# Fitting a minibinder to a greasy helix with an acidic end

An exposed helix offers a binder little to wrap around. This site combined hydrophobic side chains along a helix with an aspartate near one end and polar loops alongside, so a partner had to cover nonpolar surface without stranding charged groups away from water. The target was 2-C-methyl-D-erythritol 4-phosphate cytidylyltransferase from Pseudonocardiaceae, and the binder had 75 residues. Every structure and outcome here was computed, and none was measured.

Target sequence: MSVIALVPVECREDGAVPGVLSAVHGEPLLVHAVRGLLESGCPDLILVLVPAHARAACVAALHDVKYAEPPARTRVRVIAGGTSRTDSVRLFLRSGDLAEDDVVLVHDPARAFTPPGPVREVVAAIRAGAPAAVPVEPVTDTIKVIDADGVVTGTRDRAGLRCVQSPRGFRAATLLAGDAPADPLAWLGGRTHTVDGHPHGMRVVTEFDVTVAAAFAADTEKSPERSPGRSTVEGSP

Starting binder: SGELRRILEKIEGHLKNIPGFPMRGQILLLAASESLIRVFERKQRNGEDTPEVRELKRMAQDHKAYAEIIIALSQ

Predicted complex (target, then binder):
Amino acid sequence: MSVIALVPVECREDGAVPGVLSAVHGEPLLVHAVRGLLESGCPDLILVLVPAHARAACVAALHDVKYAEPPARTRVRVIAGGTSRTDSVRLFLRSGDLAEDDVVLVHDPARAFTPPGPVREVVAAIRAGAPAAVPVEPVTDTIKVIDADGVVTGTRDRAGLRCVQSPRGFRAATLLAGDAPADPLAWLGGRTHTVDGHPHGMRVVTEFDVTVAAAFAADTEKSPERSPGRSTVEGSP
Amino acid sequence: SGELRRILEKIEGHLKNIPGFPMRGQILLLAASESLIRVFERKQRNGEDTPEVRELKRMAQDHKAYAEIIIALSQ
């Protein structure tokens, strides 16, 4: 039984640079996301699934991560994906590279600062027999109901609502089944278990999000280790 | 510390608009300010209690206090 993390990268338009190559706290969001998965200790394999035109840029961005943390047993690979994140995951599932008792994580790289705890809890839930699991948080915004004309008709009670974070976890058998979900990234059927999410697991998209995420990133760098570590090997110009 | 100062300055820019933000945005600015206070407290405990660290911590504390007031007035 292996833990395989899929990190599907998308572009808004053909030929565009992926948004997750934008830097926060001195490194691309993609690098932060992959580092967070490595720090969880859960994945045996991390597959970054990218549009073909962006592959070289993503490989370059991840160079130090793949080589800066030996003897990490987790392998990180960048492979070509489809035209969308959903297509990229579907292409991987059709490759035949999964055993049915594997754990599959699907992680949004825009949630670049997701801490290790939620990742470990998702994996633990799958290992305990859940067919799928996902981290969630309470809804804090007011949720309005609108009609077909866009007119506000009410306010939804948010106490029973949750915001979904990532990674989404699956038993591989769930994804390989004949009745498997058409869109694994969006599937949250009645057999999906929830675990506690974390504020640092926010999606980082806008300039506001970048500002908040940079503060969270600084906080996750607790007491610095007294040793310089291996990061200096690839970070030196 | 130059990077931390830049983050604080960006938070300050957003605080100018905090009363118009949805509650989630107000809570996130509060959480960001609290995170930076913890960063500076750790620096102080680890032997980096410099005048600059004290100044930056005070800025973060002021940001937190302002966010708390706005959130309280919005409820």

The binder's first helix lay against the target's Thr211, Ala214 and Ala215, while its second ran from Phe208 to Asp219. Each round mutated the best design so far, called the reference. Mutations always refer to the binder; His25, Gly26 and residues numbered above 100 belong to the target.

## Round 1: Ile7Val, Val39Leu, Arg42Lys

With Ile7Val, Val39Leu and Arg42Lys, the design was predicted to bind worse. In helix 2, Arg42 had formed a salt bridge with the target's Asp219 and a hydrogen bond to its backbone; lysine kept the charge but made neither. Leu39 retained only Ala218, and Ser35 lost its hydrogen bond to Asp219. In helix 1, the shorter Val7 no longer reached Ala214. Any of these losses could have contributed, and the reference stood.

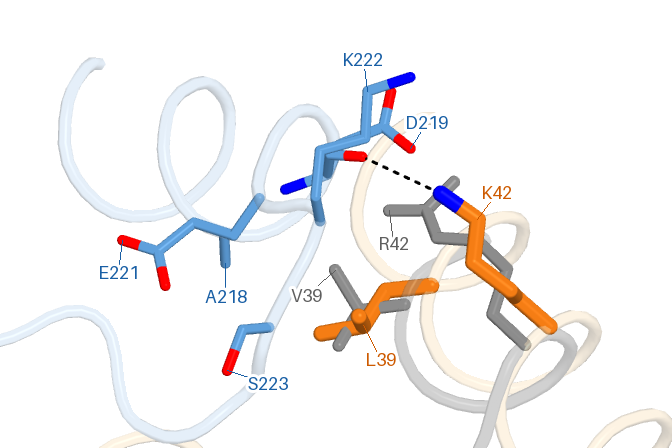
Arg42Lys and Val39Leu near the target's Ala218, Asp219 and Glu221, with old side chains gray, new ones orange and target residues blue. Each close-up shows one of several predicted models, with close polar atoms joined by dashes; some don't hold up in repeat predictions, and the text doesn't count them.

## Round 2: His14Tyr, Phe21Leu

His14Tyr and Phe21Leu left predicted affinity about the same. Tyr14 preserved the histidine's packing against the target's Phe208 and Thr211 and added a hydrogen bond to the Phe208 backbone. In the binder's loop, Leu21 only grazed Phe208, where the aromatic ring had rested. Gain and loss may have cancelled, or both may have been small. Neither mutation was kept.

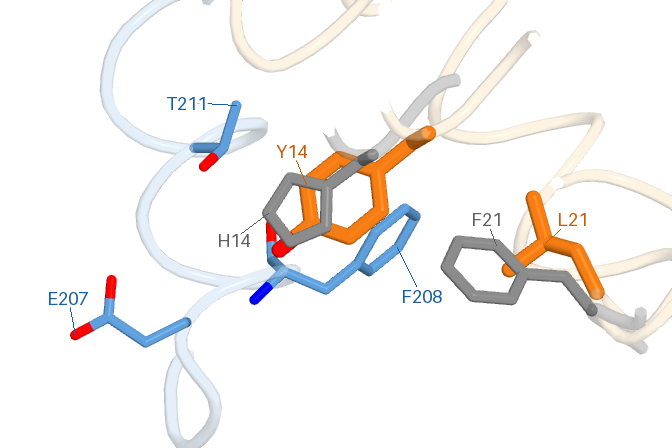
His14Tyr and Phe21Leu beside the target's Glu207, Phe208 and Thr211.

## Round 3: Leu28Asn, Leu29Phe, Arg42Ile

The combination of Leu28Asn, Leu29Phe and Arg42Ile was a far poorer predicted binder. The binder took a different pose, with none of these helix 2 positions in lasting contact. Leu28 had covered the target's Met202, Phe208 and Val212, and Leu29 had adjoined Phe208. A polar amide suits such a greasy patch badly, making Asn28 a plausible culprit, although the bulkier Phe29 and the loss of Arg42's bonds came with it. All were discarded.

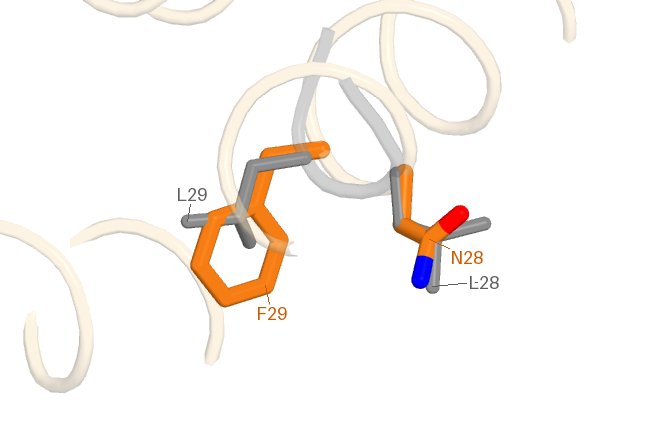
Leu28Asn and Leu29Phe with the old binder overlaid on the new pose, where no target residue is near enough to draw.

## Round 4: Glu3Ala, Phe21Trp, Pro22Arg

Glu3Ala, Phe21Trp and Pro22Arg came out level in the prediction and were not retained. Ala3 gave up the hydrogen bond to the target's His25. In the loop, Trp21 left Phe208, which the binder's Ile18 now contacted, and Arg22 merely brushed Asp141, as proline had. The His25 bond appeared dispensable, as exposed hydrogen bonds competing with water often are.

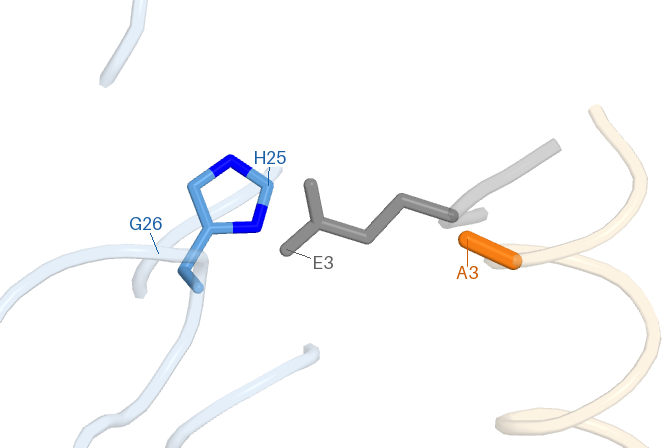
Glu3Ala near the target's His25 and Gly26.

## Round 5: Ile7Leu, Phe21Ile, Ile27Asn

Predicted affinity held steady with Ile7Leu, Phe21Ile and Ile27Asn. Leu7 still covered the target's Ala214 and Ala215 and also reached Thr211. Ile21 left the interface, Asn27 in helix 2 retained only a faint contact with Thr140, and Glu3's bond to His25 disappeared. Either these contacts were minor or Leu7 compensated for them. The reference was unchanged.

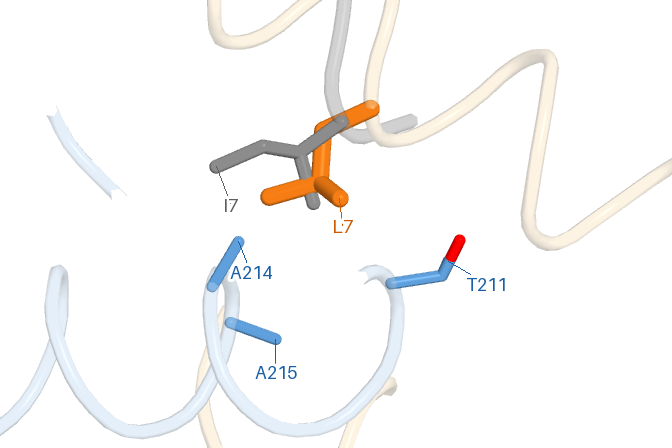
Ile7Leu against the target's Thr211, Ala214 and Ala215.

## Round 6: Glu3Ser, Ala32Tyr

After Glu3Ser and Ala32Tyr, the design was predicted to bind about as well as the reference, which stayed. Ser3 lost the target's His25, while Tyr32 extended the alanine's contact with Val212 to Ala215. Nearby contacts shifted: Ile11 met Phe208 and Thr211, His14 left Thr211, and Arg24 bonded to the Arg203 backbone. Helix 2 could evidently accommodate a ring here, without net benefit.

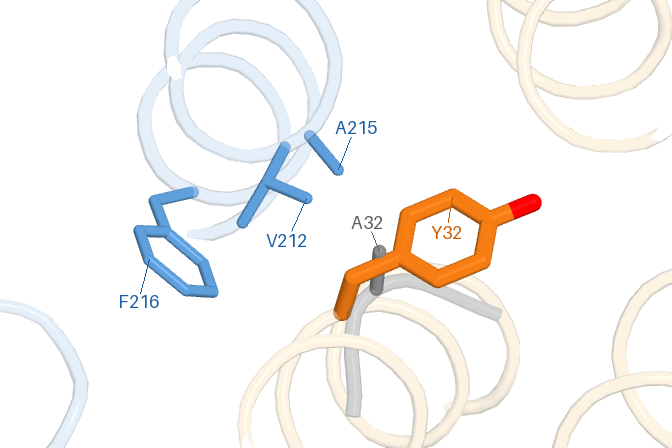
Ala32Tyr beside the target's Val212, Ala215 and Phe216.

## Round 7: Leu29Val, Leu36Phe

Leu29Val and Leu36Phe made no appreciable difference to the prediction and were set aside. Both helix 2 positions kept their target partners, Phe208 and Ala215 respectively, suggesting some freedom in size among hydrophobic side chains. Elsewhere, Arg24 traded its backbone bond with Asp141 for a salt bridge to Asp209, and Ser35 bonded to His200. Ile7 shifted from Ala215 to Thr211, which His14 left.

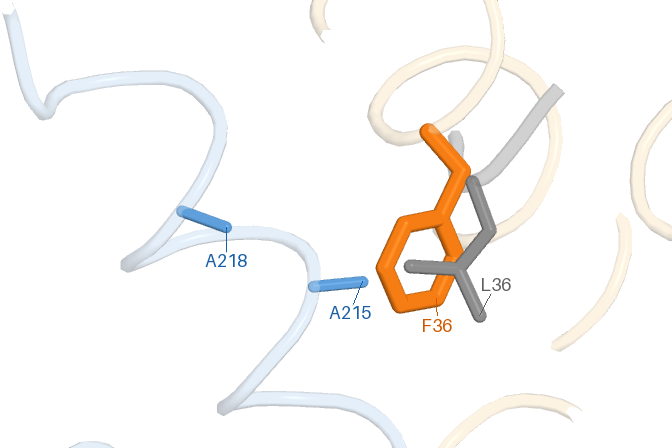
Leu36Phe next to the target's Ala215 and Ala218.

## Round 8: Ile11Lys, Arg24His

The pair Ile11Lys and Arg24His came out behind in the prediction and was dropped. His24 preserved the backbone hydrogen bond to the target's Asp141, and Ser35 gained a bond to His200. Position 11 had been only marginally in contact and remained so. The contacts offered little explanation; perhaps lysine's charge sat poorly where helix 1 approached the nonpolar surface.

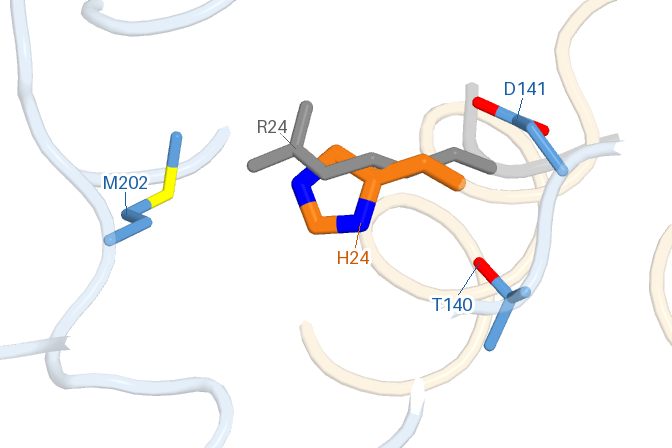
Arg24His near the target's Thr140, Asp141 and Met202.

## Round 9: Pro22Val, Ile27Val, Arg42Tyr

Predicted affinity fell sharply with Pro22Val, Ile27Val and Arg42Tyr. Val27 still met the target's Thr140, and Val22 lost only a glancing contact with Asp141. Tyr42 abandoned both bonds to Asp219 and just skimmed Lys222. That was the most visible change, though it could not be separated from the others, including removal of a proline that may have shaped the loop. The reference stood.

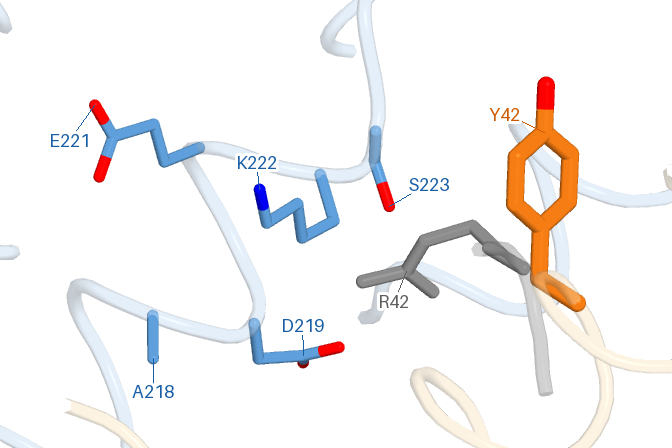
Arg42Tyr near the target's Ala218, Asp219 and Lys222.

## Round 10: Phe21Met, Met23Pro, Arg42Glu

Phe21Met, Met23Pro and Arg42Glu gave an essentially equal predicted binder and were not kept. Met21 maintained contact with the target's Phe208, and Pro23, at the start of helix 2, stayed on the fringe of Thr140 and Asp141. Glu42 lost the Asp219 bonds and grazed Lys222. Since even charge reversal was tolerated here, losing Arg42's bonds seemed insufficient to explain rounds 1, 3 and 9.

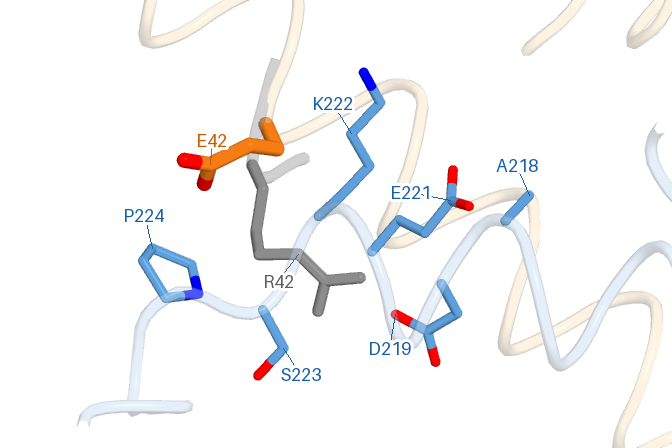
Arg42Glu near the target's Asp219, Glu221 and Lys222.

## Round 11: His14Tyr, Ile27Leu

With His14Tyr and Ile27Leu, the modelled interface improved, and this became the reference. Tyr14 again lay against the target's Phe208 and Thr211, its longer reach allowing a hydrogen bond to the Phe208 backbone. Leu27 contacted Thr140 as isoleucine had. Round 2 had produced the same tyrosine bond without a gain, so either Leu21 had masked a benefit there or Leu27, with its greater helix propensity, helped here.

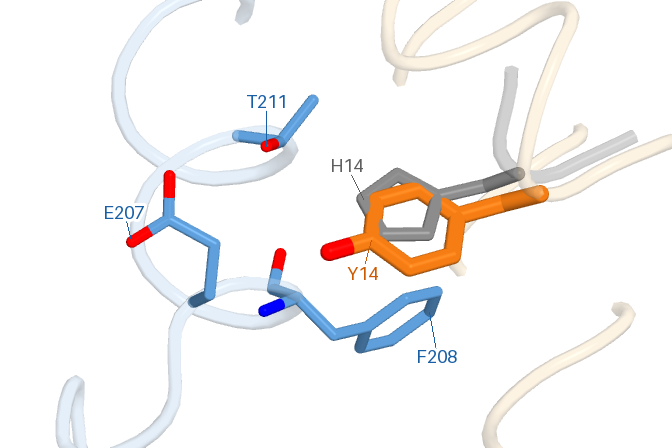
His14Tyr beside the target's Glu207, Phe208 and Thr211.

## Round 12: Glu3Leu, Ile11Leu, Ser35Ile

Glu3Leu, Ile11Leu and Ser35Ile made a poorer predicted binder and were discarded. Nonpolar contact grew, with Leu3 against the target's His25, Leu11 and Lys10 against Thr211, and Ile35 against Phe216. However, isoleucine could not replace serine's hydrogen bond to Asp219. Arg38's packing and Arg42's backbone bond at that aspartate also vanished, as did Ala32's contact with Val212. The branched side chain may have pushed helix 2 out of position.

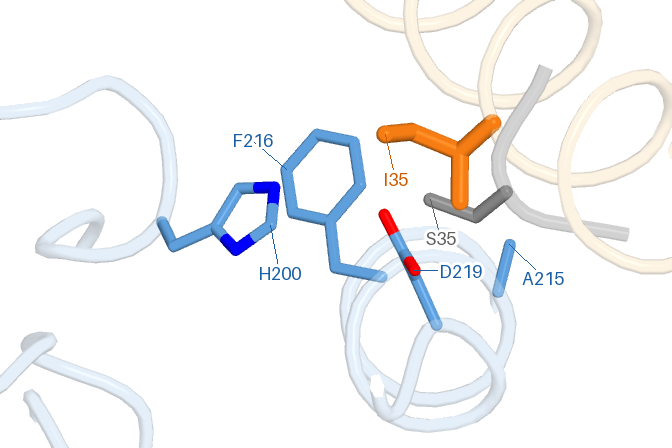
Ser35Ile among the target's His200, Phe216 and Asp219.

## Round 13: Gly20Ser, Arg24Ser, Gly25Gln

Gly20Ser, Arg24Ser and Gly25Gln were predicted to bind better together, and all were carried forward. Early in helix 2, Ser24 kept the backbone bond to the target's Asp141 and added another hydrogen bond to it, a natural role for a short hydroxyl side chain. Gln25 lay against Phe208, which glycine had hardly reached. Ser20 stayed outside the interface, although replacing the glycines may also have steadied the helices.

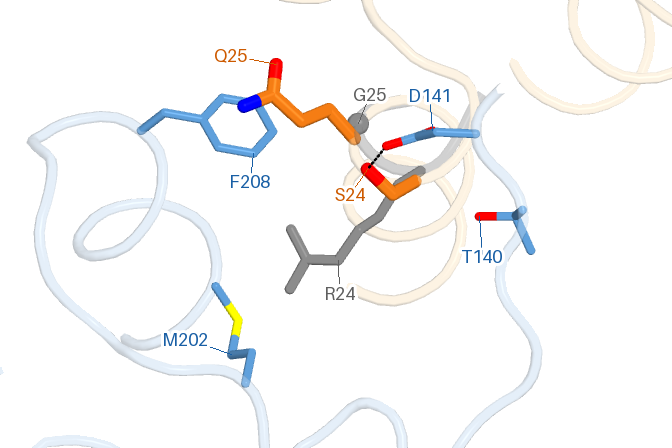
Arg24Ser and Gly25Gln near the target's Thr140, Asp141 and Phe208.

## Round 14: Lys10Glu, Phe21Leu, Ala31Glu

Predicted affinity rose with Lys10Glu, Phe21Leu and Ala31Glu, making this the reference. Glu10 added a hydrogen bond to its contact with the target's Thr211. Where Ala31 had reached only Phe216, glutamate extended along Pro199 and His200 and bonded to the histidine. Ser35 also bonded to His200, and Glu3 settled against His25. Leu21 left Phe208, so the two carboxylates, each finding a polar partner, were the likelier contributors.

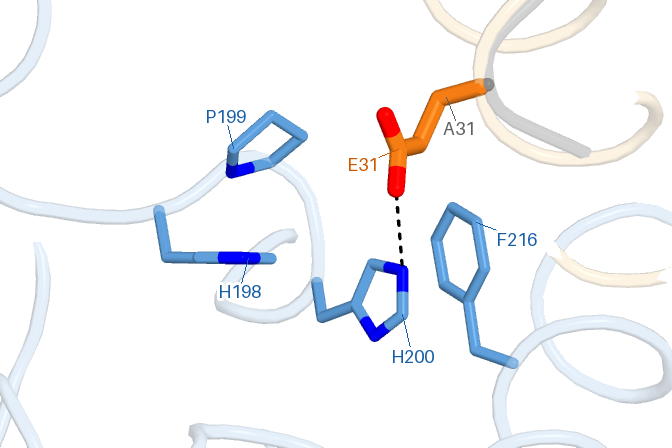
Ala31Glu beside the target's Pro199, His200 and Phe216.

## Round 15: Ile7Lys, Glu10Thr

The modelled interface deteriorated with Ile7Lys and Glu10Thr, and neither was kept. Lys7 bonded to the target's His25 but lost Ala215, while Glu3 no longer rested against that histidine. Thr10 still touched Thr211 without the hydrogen bond. Helix 1 had given up both a nonpolar contact and a polar one, apparently more than the new bond repaid.

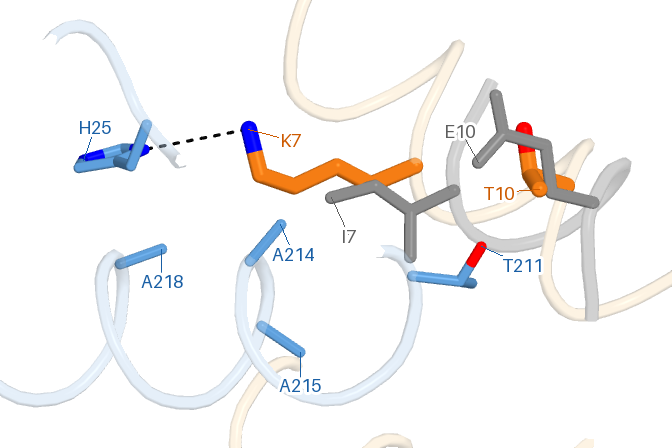
Ile7Lys and Glu10Thr near the target's His25, Thr211, Ala214 and Ala215.

## Round 16: Leu27Asn, Leu29Met, Arg38Glu

Leu27Asn, Leu29Met and Arg38Glu came out behind in the prediction, leaving the reference in place. Glu38 replaced a salt bridge to the target's Asp219 with a like charge beside it. Met29 kept Phe208, but Asn27 loosened from Thr140, Glu31 lost His200, and Glu3 lost its packing against His25. Because Asn27 had been tolerated in round 5, charge repulsion was the more plausible cause.

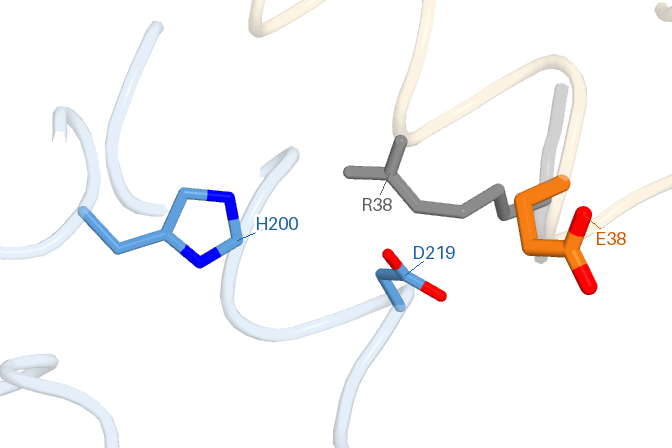
Arg38Glu near the target's His200 and Asp219.

## Round 17: Ile7Phe, Tyr14Met, Pro22Lys

With Ile7Phe, Tyr14Met and Pro22Lys, the design was predicted to bind far worse and was rejected. Met14 still covered the target's Phe208 and Thr211 but had no hydroxyl for the backbone bond. Phe7 lost Ala215, and Glu3 no longer lay against His25. Lys22 gained a salt bridge to Asp141, which apparently could not offset the disturbance along helix 1.

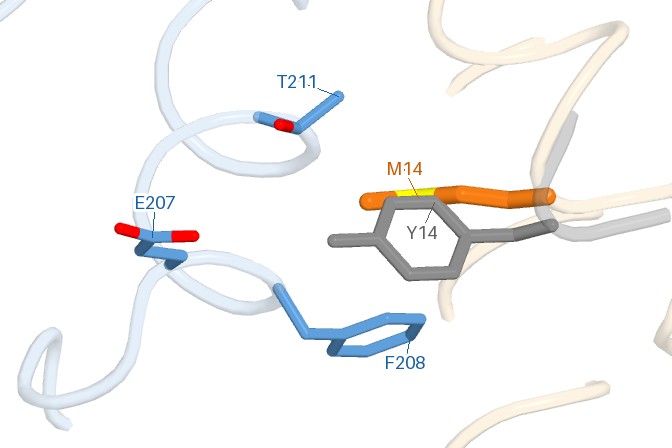
Tyr14Met beside the target's Glu207, Phe208 and Thr211.

## The final design

The best design came from round 14 and carried Lys10Glu, His14Tyr, Gly20Ser, Phe21Leu, Arg24Ser, Gly25Gln, Ile27Leu and Ala31Glu. It was a far better predicted binder than the start, with a confidently modelled interface.

Final binder: SGELRRILEEIEGYLKNIPSLPMSQQLLLLEASESLIRVFERKQRNGEDTPEVRELKRMAQDHKAYAEIIIALSQ

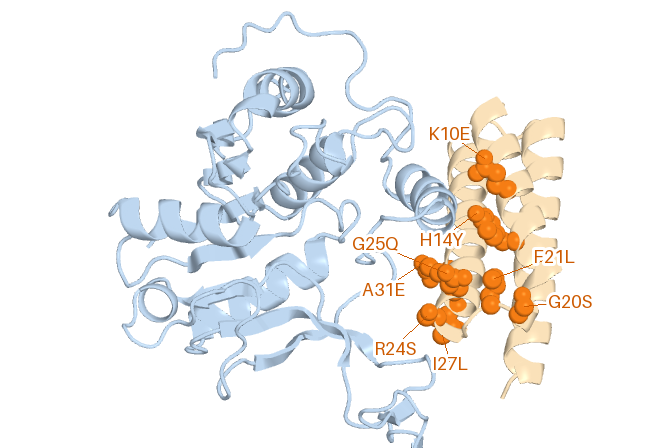
The final complex, with the target pale blue, the binder pale orange and side chains differing from the start as orange spheres.

## What this target wants

Because mutations came in groups, preferences at single positions remained inferences. The predictions favored a hydrophobic center: binder Leu28 over the target's Met202, Phe208, Val212 and Phe216, nonpolar neighbors at 29 and 36, and isoleucine or leucine at 7 over Ala214 and Ala215.

Around that center, they favored side chains able to hydrogen bond: Glu10 to the target's Thr211, Tyr14 to the Phe208 backbone, Ser24 to Asp141 and Glu31 to His200, with Gln25 adding cover over Phe208. Asp219 was best served by Ser35 and a positive Arg38. Arg42 reinforced them but could be replaced in one combination, and positions 3 and 21 were permissive.

The changes to avoid, judging by the poorer predictions, were a polar residue at 28, lysine at 7 or 11, an aromatic ring at 7, a bulky hydrophobe at 35 and an acid at 38.